Designing a minibinder for a Chryseobacterium ecotin family protein

The target is an ecotin family protein from an unclassified Chryseobacterium.

Target sequence: MKFVYTLFLVFLFNLCFSQENYYPGAKKGFKRVNIDLPKNANEKKYKVEFYLSLDKEMEDCHTAKMENRFQKKTYGSNSYYEASSDFQILTYSNEKCGGKKMYKKVYNEPVIENYQSKNSFVFYVPENMSVEYKLWKDESGFIKAK

Starting binder: GLAELERERDELIARLAALGVRVYAEPIVSPDADQSPEGVRERRKRRARWAIREYRPLLARVEAQQ

Folding the sequences together gives this model.
Amino acid sequence: MKFVYTLFLVFLFNLCFSQENYYPGAKKGFKRVNIDLPKNANEKKYKVEFYLSLDKEMEDCHTAKMENRFQKKTYGSNSYYEASSDFQILTYSNEKCGGKKMYKKVYNEPVIENYQSKNSFVFYVPENMSVEYKLWKDESGFIKAK
Amino acid sequence: GLAELERERDELIARLAALGVRVYAEPIVSPDADQSPEGVRERRKRRARWAIREYRPLLARVEAQQ
Repeated sequence: MKFVYTLFLVFLFNLCFSQENYYPGAKKGFKRVNIDLPKNANEKKYKVEFYLSLDKEMEDCHTAKMENRFQKKTYGSNSYYEASSDFQILTYSNEKCGGKKMYKKVYNEPVIENYQSKNSFVFYVPENMSVEYKLWKDESGFIKAK
Repeated sequence: GLAELERERDELIARLAALGVRVYAEPIVSPDADQSPEGVRERRKRRARWAIREYRPLLARVEAQQ
């Protein structure tokens, strides 16, 4: 009876530690985004580009970029990315607009990571923004220049 | 310095405008941003450098189309 109770308490204690977040709490106005990539037999052939994205109302002929570089940080033995709350949006157009507005996605300069499914990729971003990603595959391997 | 960076940015904006390309920046400042004179100066430098980095290749592409 005592040994079963002791083992149960040790088990419950480990569950509490396994549920502890090894990442910091999100600061005010930010949210944590976890991205878990699926297990893949050929993970070494892939790179992942992660983007911060914002839906923004703008003129349909405008193009915009977000100057909001992800900063890679560490917390214990884990890494995460953090966007800035202090940034700018650069907009340009090379033609006249009719003034019609629409919602468009504005992206930052991405960060590039090797594909891996073992751990989450963790991002802290403003609550009104999202994280999106692209996969890139090495189709050819090395090709000799000729 | 700051004055040179902002002058270079503004020159690029003017050259783009002469070619019919409109550019502008919308700053978003965090409520907890460093408001000291040094903090403001560094933020303005960073923003100017980033704008120059974006506007120079844009200007080159627009000029090549002439």

Every structure and binding outcome here comes from computation rather than experiment.

Step 1. Does the Y24K+A25E+R47H variant bind less well than the starting design? Prediction: no, it binds better, and becomes the baseline. On the binder's strand, K24 keeps the backbone hydrogen bond to target T91 without tyrosine's packing, while E25 reaches target L90. In the second helix, H47 stays against target Q88 but gives up arginine's bonds to target D86 and F87. Binder R46 also loses its salt bridges. New contacts, including binder S30 with target D86 and binder W50 with target M66, may compensate.

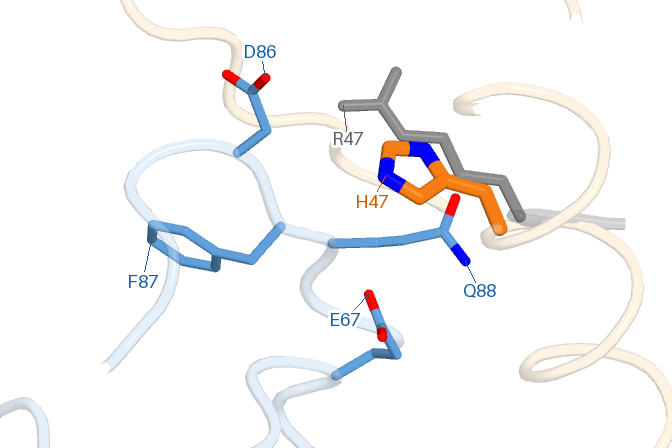
R47H near target E67, D86, F87 and Q88, with the old side chain gray, the new one orange and target residues blue. Only one of the repeated predictions is pictured each time, with dashes for its possible hydrogen bonds; the text follows the consensus of the predictions, so the two can differ.

Step 2. Would A51I count as an affinity-maturing edit? Prediction: no, affinity drops sharply. This second-helix alanine only grazes target Q88 and L90, while isoleucine presses against both. Added contact does not explain a loss, though the branched side chain may crowd a tight space. A51 stays.

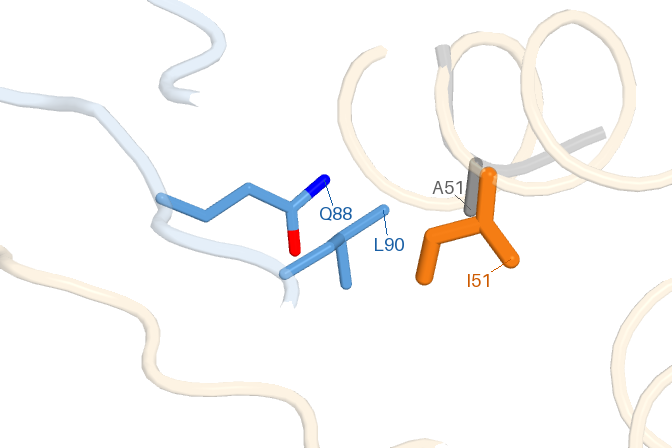
A51I beside target Q88 and L90.

Step 3. How does R22M+K24A+L58V change binding? Prediction: it leaves binding about as is, so the baseline stands. Strand positions 22 and 24 keep their hydrogen bonds to target S93 and T91, which need only backbone atoms. M22 adds contact with target E95, and V58 in the second helix still meets target Y92.

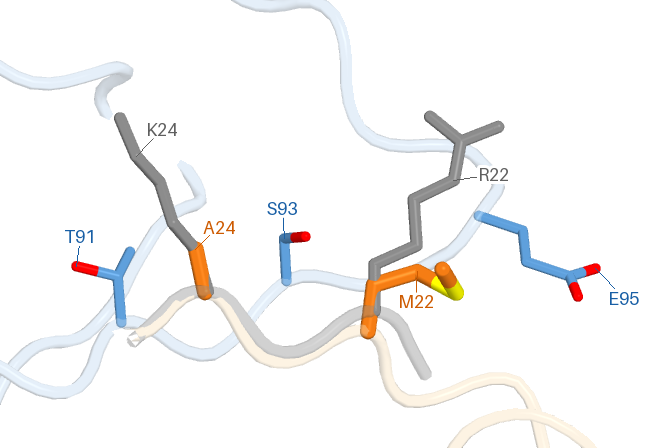
R22M+K24A with target T91, S93 and E95.

Step 4. Could W50F+E54V cost the binder some grip? Prediction: no, the grip tightens, and both second-helix edits join the baseline. F50 keeps tryptophan's contacts with target K65, M66, E67 and L90, adding Q88 and E109. V54 touches target K65 and Y92 as well as L90, and binder R46 regains its salt bridge to target E67. Compact hydrophobic groups seem to suit this patch, though neither edit can be credited alone.

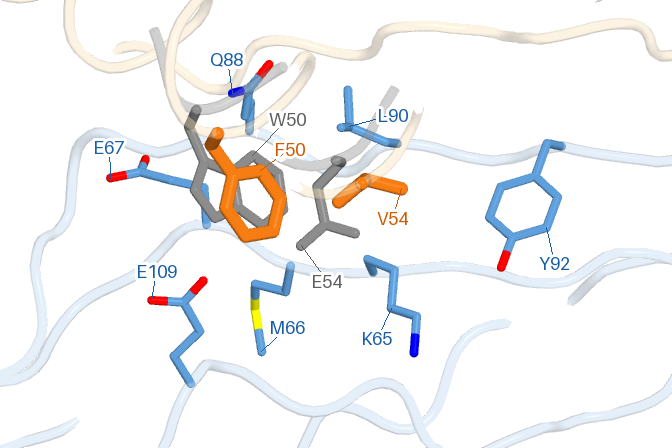
W50F+E54V among target K65, M66, E67, Q88, L90, Y92 and E109.

Step 5. Might K24L+F50L bind more poorly? Prediction: yes, far poorer binding is expected, and the pair is dropped. L24 preserves the backbone bond to target T91, but L50 retains only target E67 from the ring's broad footprint. Binder R46 loses that glutamate too. Removing the ring is the likelier cause.

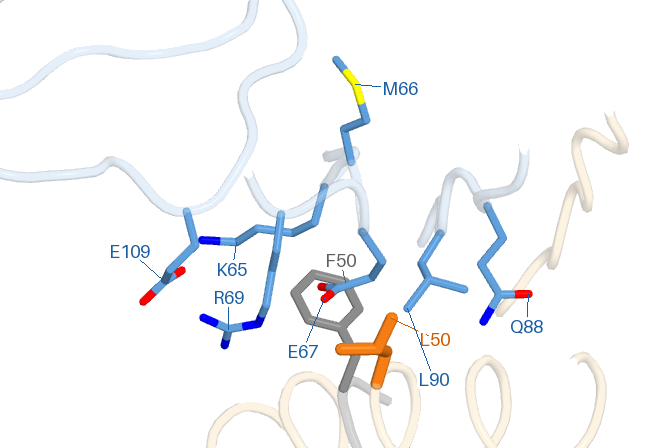
F50L facing target K65, M66, E67, Q88, L90 and E109.

Step 6. Is I28E+F50M+V54A bad news for binding? Prediction: yes, binding weakens, so the baseline holds. Strand residue E28 keeps target F87 but loses I89. M50 touches target E67, F87 and Q88, leaving L90, and A54 scarcely reaches the target. New bonds from binder R46 and H47 to target D86 apparently cannot replace the hydrophobic packing.

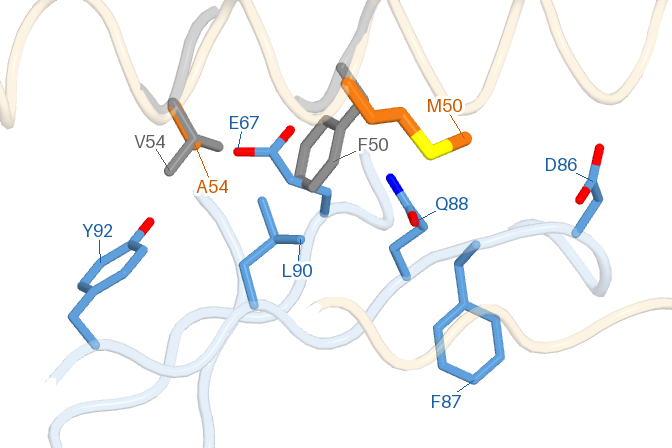
F50M+V54A near target E67, F87, Q88, L90 and Y92, with the old binder laid onto the new pose.

Step 7. Does V21E+E26Q+F50Y bind less well than the baseline? Prediction: no, about as well, and it is not kept. On the strand, E21 meets target S93, and Q26 replaces a salt bridge to target K56 with a hydrogen bond. Y50 packs less widely than phenylalanine but hydrogen-bonds to the backbone of target M66, perhaps an even trade.

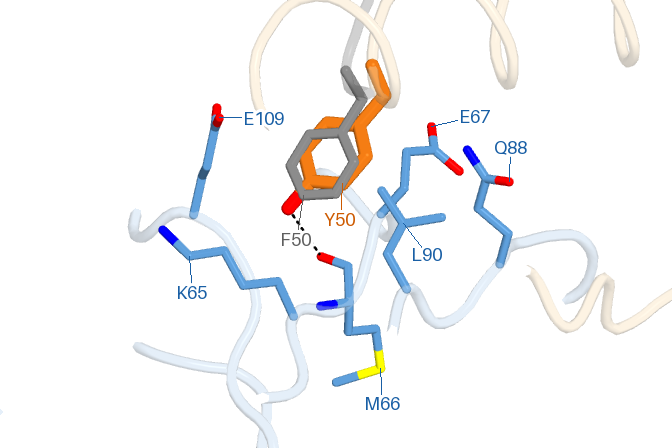
F50Y beside target K65, M66, E67 and L90.

Step 8. Would G20F+R22M+F50W mature affinity? Prediction: no, it erodes affinity severely and is discarded. Loop residue F20 loses glycine's backbone bond to target E95, and M22 no longer touches that residue. W50 keeps most ring contacts, but both it and binder R53 lose target E109. Bulk at 20 or 50 may be responsible.

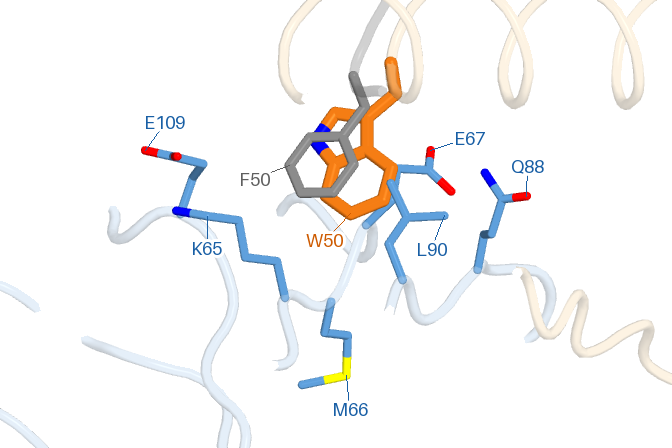
F50W with target K65, M66, E67, L90 and E109.

Step 9. What does V54M do to binding? Prediction: it erodes binding, so valine stays. Methionine touches the same target residues, K65, L90 and Y92, while binder F50 loses target K65. The contacts explain little, although a longer, flexible side chain may fit less comfortably beside the ring.

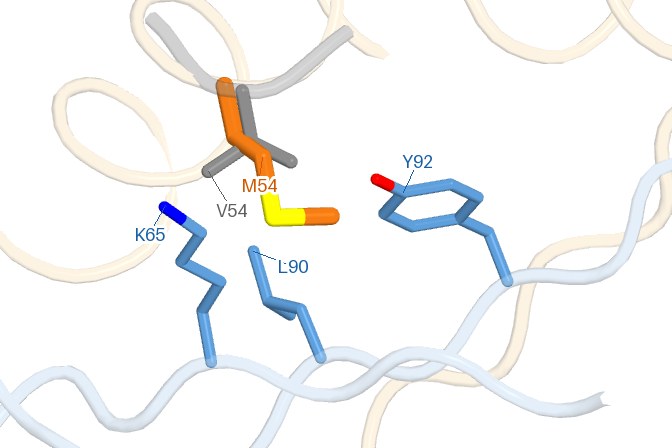
V54M against target K65, L90 and Y92.

Step 10. Could E25R+R46Y loosen the binder's grip? Prediction: yes, greatly, and neither edit is kept. R25 rests on target L90 just as glutamate does. In the second helix, Y46 still touches target E67 but loses the salt bridge to it and the hydrogen bond to target D86's backbone. Removing a positive charge beside these acids plausibly hurts.

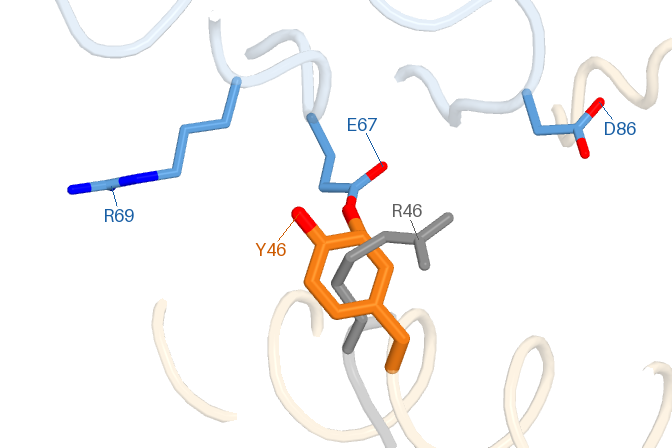
R46Y near target E67, R69 and D86.

Step 11. Might R22L+I28V be expected to bind more poorly? Prediction: no, binding should be similar, and the baseline is unchanged. L22 loses contact with target E95, and the shorter V28 loses target I89. Their backbone bonds to target S93 and F87 survive, as does packing against F87, which may be enough.

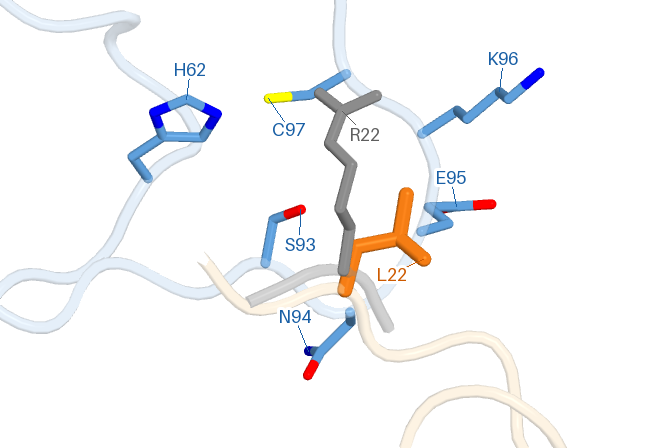
R22L beside target S93, N94 and E95.

Step 12. Is R22G+S30D bad news for the binder? Prediction: neither good nor bad, so it is set aside. The backbone bonds from binder positions 22 and 20 to target S93 and E95 disappear, while loop residue D30 gains a hydrogen bond to target S85. Either that compensates or this end of the strand pairing contributes little.

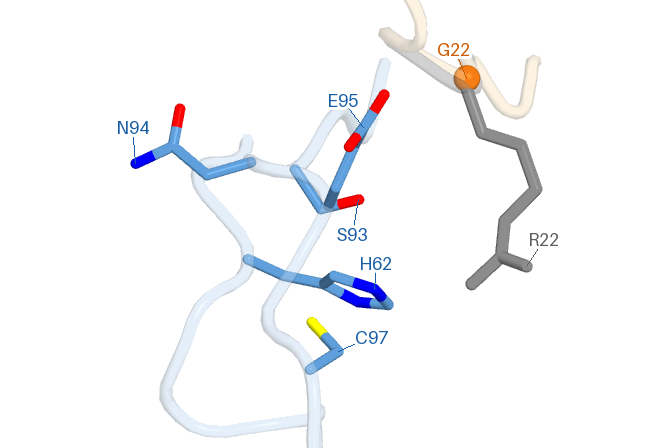
R22G near target S93, N94 and E95.

Step 13. Does G20R+E25I bind less well than the baseline? Prediction: yes, less well, and it is dropped. R20 keeps the backbone bond to target E95 and adds a salt bridge, I25 still touches target L90, and binder V54 loses target Y92. The contacts give no clear reason, but the loop may prefer glycine's flexibility.

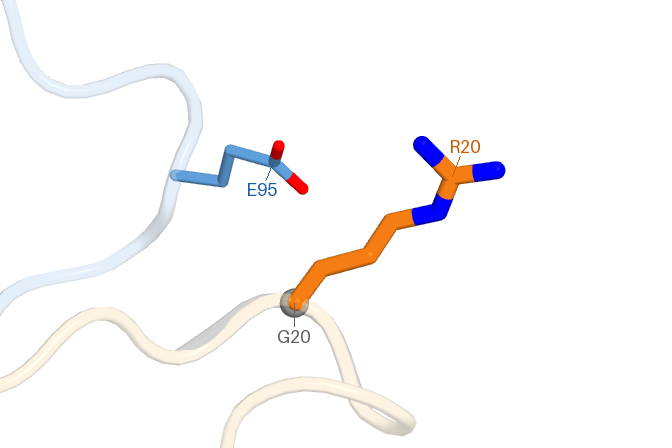
G20R with target E95.

Step 14. Would F50Y alone be affinity-maturing? Prediction: no, affinity stays about flat, and F50 remains. Tyrosine gives up target K65 and Q88, keeps M66, E67, L90 and E109, and again bonds to M66's backbone. The site appears to accept either ring.

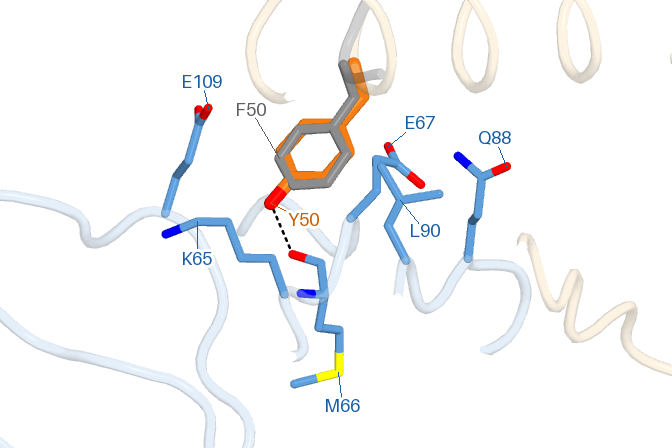
F50Y among target K65, M66, E67, Q88, L90 and E109.

Step 15. How does R22L+R53K+L58F affect binding? Prediction: it weakens binding, so the baseline stands. L22 loses its backbone bond to target S93. In the second helix, K53 preserves the salt bridge to target E109 and F58 stays on target Y92, but binder F50 loses target E109. Since R22L is tolerated in step 11, the helix edits are likelier causes.

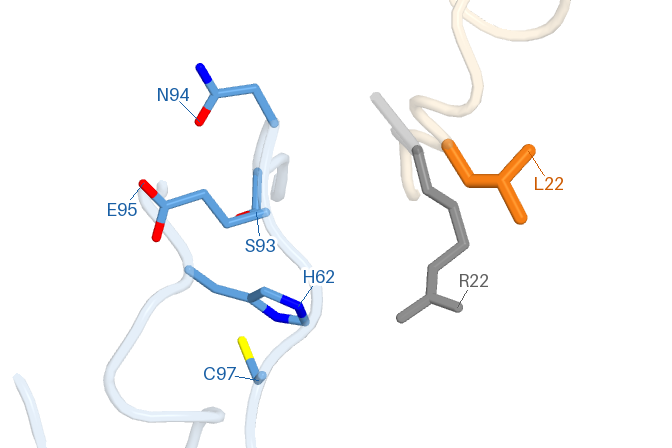
R22L with target H62, S93, N94 and E95.

Step 16. Could S30P cost the binder some grip? Prediction: no, the grip tightens, and P30 enters the baseline. Serine touches only target S85, whereas proline also lies against D86, and binder R46 gains a salt bridge to that aspartate. Proline restricts the backbone and may hold the loop in a helpful shape.

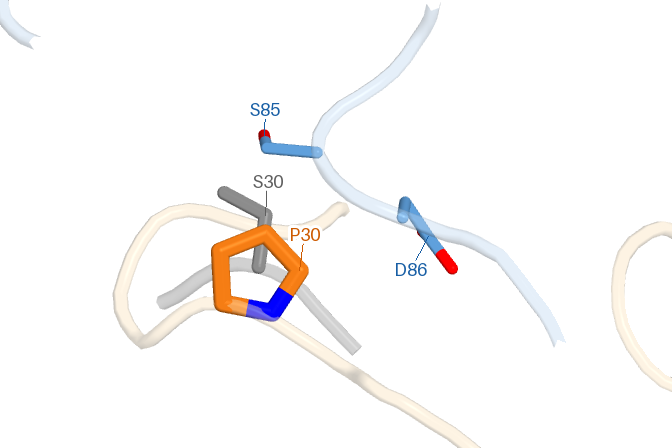
S30P beside target S85 and D86.

Step 17. Might R15K+V29I+R61E bind more poorly? Prediction: no, similar binding is expected, and the edits are not kept. Position 15, in the first helix, has no lasting target contact either way. Loop position 29 only brushes target D86 before and after, and E61 loses arginine's marginal contact with target Y92. All seem too peripheral to matter.

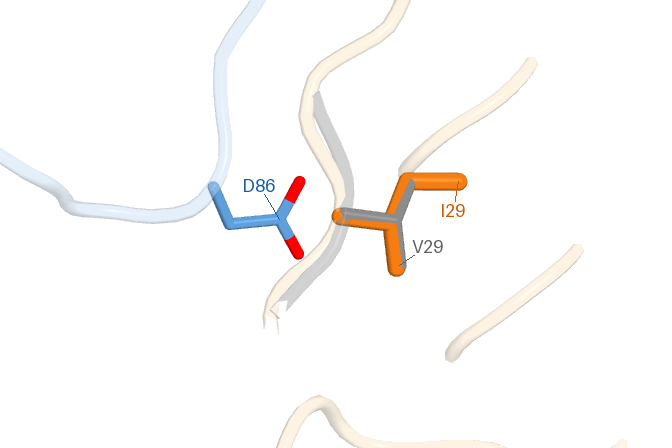
V29I near target D86.

Step 18. Is E25R alone bad news for binding? Prediction: no, it makes little difference, so E25 stays. Either charge lies against target L90, probably through the side chain's hydrocarbon portion. Although the baseline has since changed, this points to R46Y as the problem in step 10.

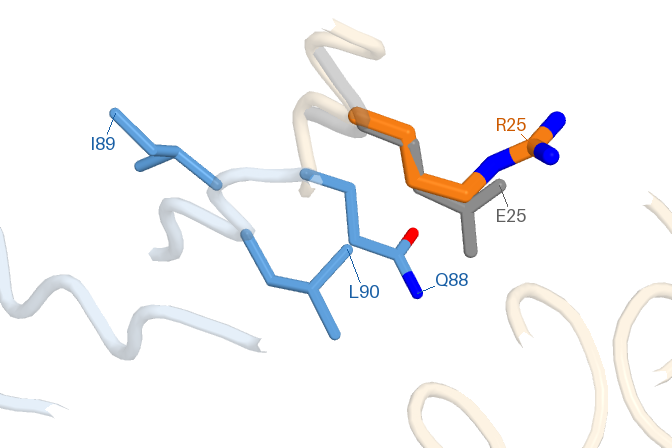
E25R beside target Q88, I89 and L90.

Step 19. Does P30I+R46E+F50L bind less well than the baseline? Prediction: yes, far less well, and it is discarded. Binder I30 touches target F30, S85 and P126, but E46 loses arginine's contacts with target E67 and D86, plausibly through charge repulsion. L50 again touches only target E67, and binder R53 loses its salt bridge. The edits' shares cannot be separated.

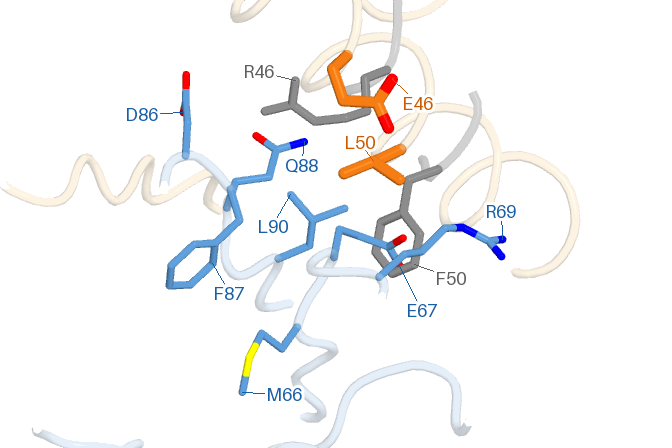
R46E+F50L near target M66, E67, D86, Q88 and L90.

The best design is the step 16 baseline, carrying Y24K+A25E+S30P+R47H+W50F+E54V. It is predicted to bind far better than the start, with a confidently modelled interface.

Final binder: GLAELERERDELIARLAALGVRVKEEPIVPPDADQSPEGVRERRKRHARFAIRVYRPLLARVEAQQ

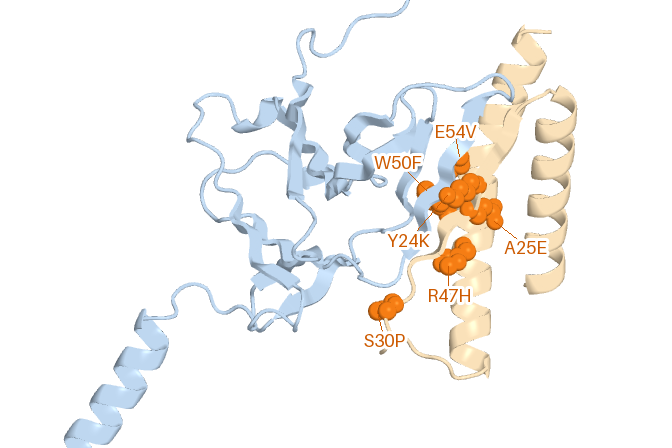
The final complex, with the target pale blue, the binder pale orange and side chains that differ from the start as orange spheres.

The predictions favor a binder strand whose positions 24, 26 and 28 pair through their backbones with target T91, I89 and F87. Side chains at binder positions 22, 24 and 25 can vary considerably, and proline is favored at 30, against target S85 and D86.

On the binder's second helix, they favor phenylalanine or tyrosine at 50, a small alanine at 51 and a compact valine at 54, all near target L90. Arginine at 46 suits target E67 and D86, while binder R43 and R53 pair with target D86 and E109, respectively. The clearest edits to avoid are A51I and V54M. Combined edits also argue against losing the ring at 50, the positive charge at 46 or the glycine at 20.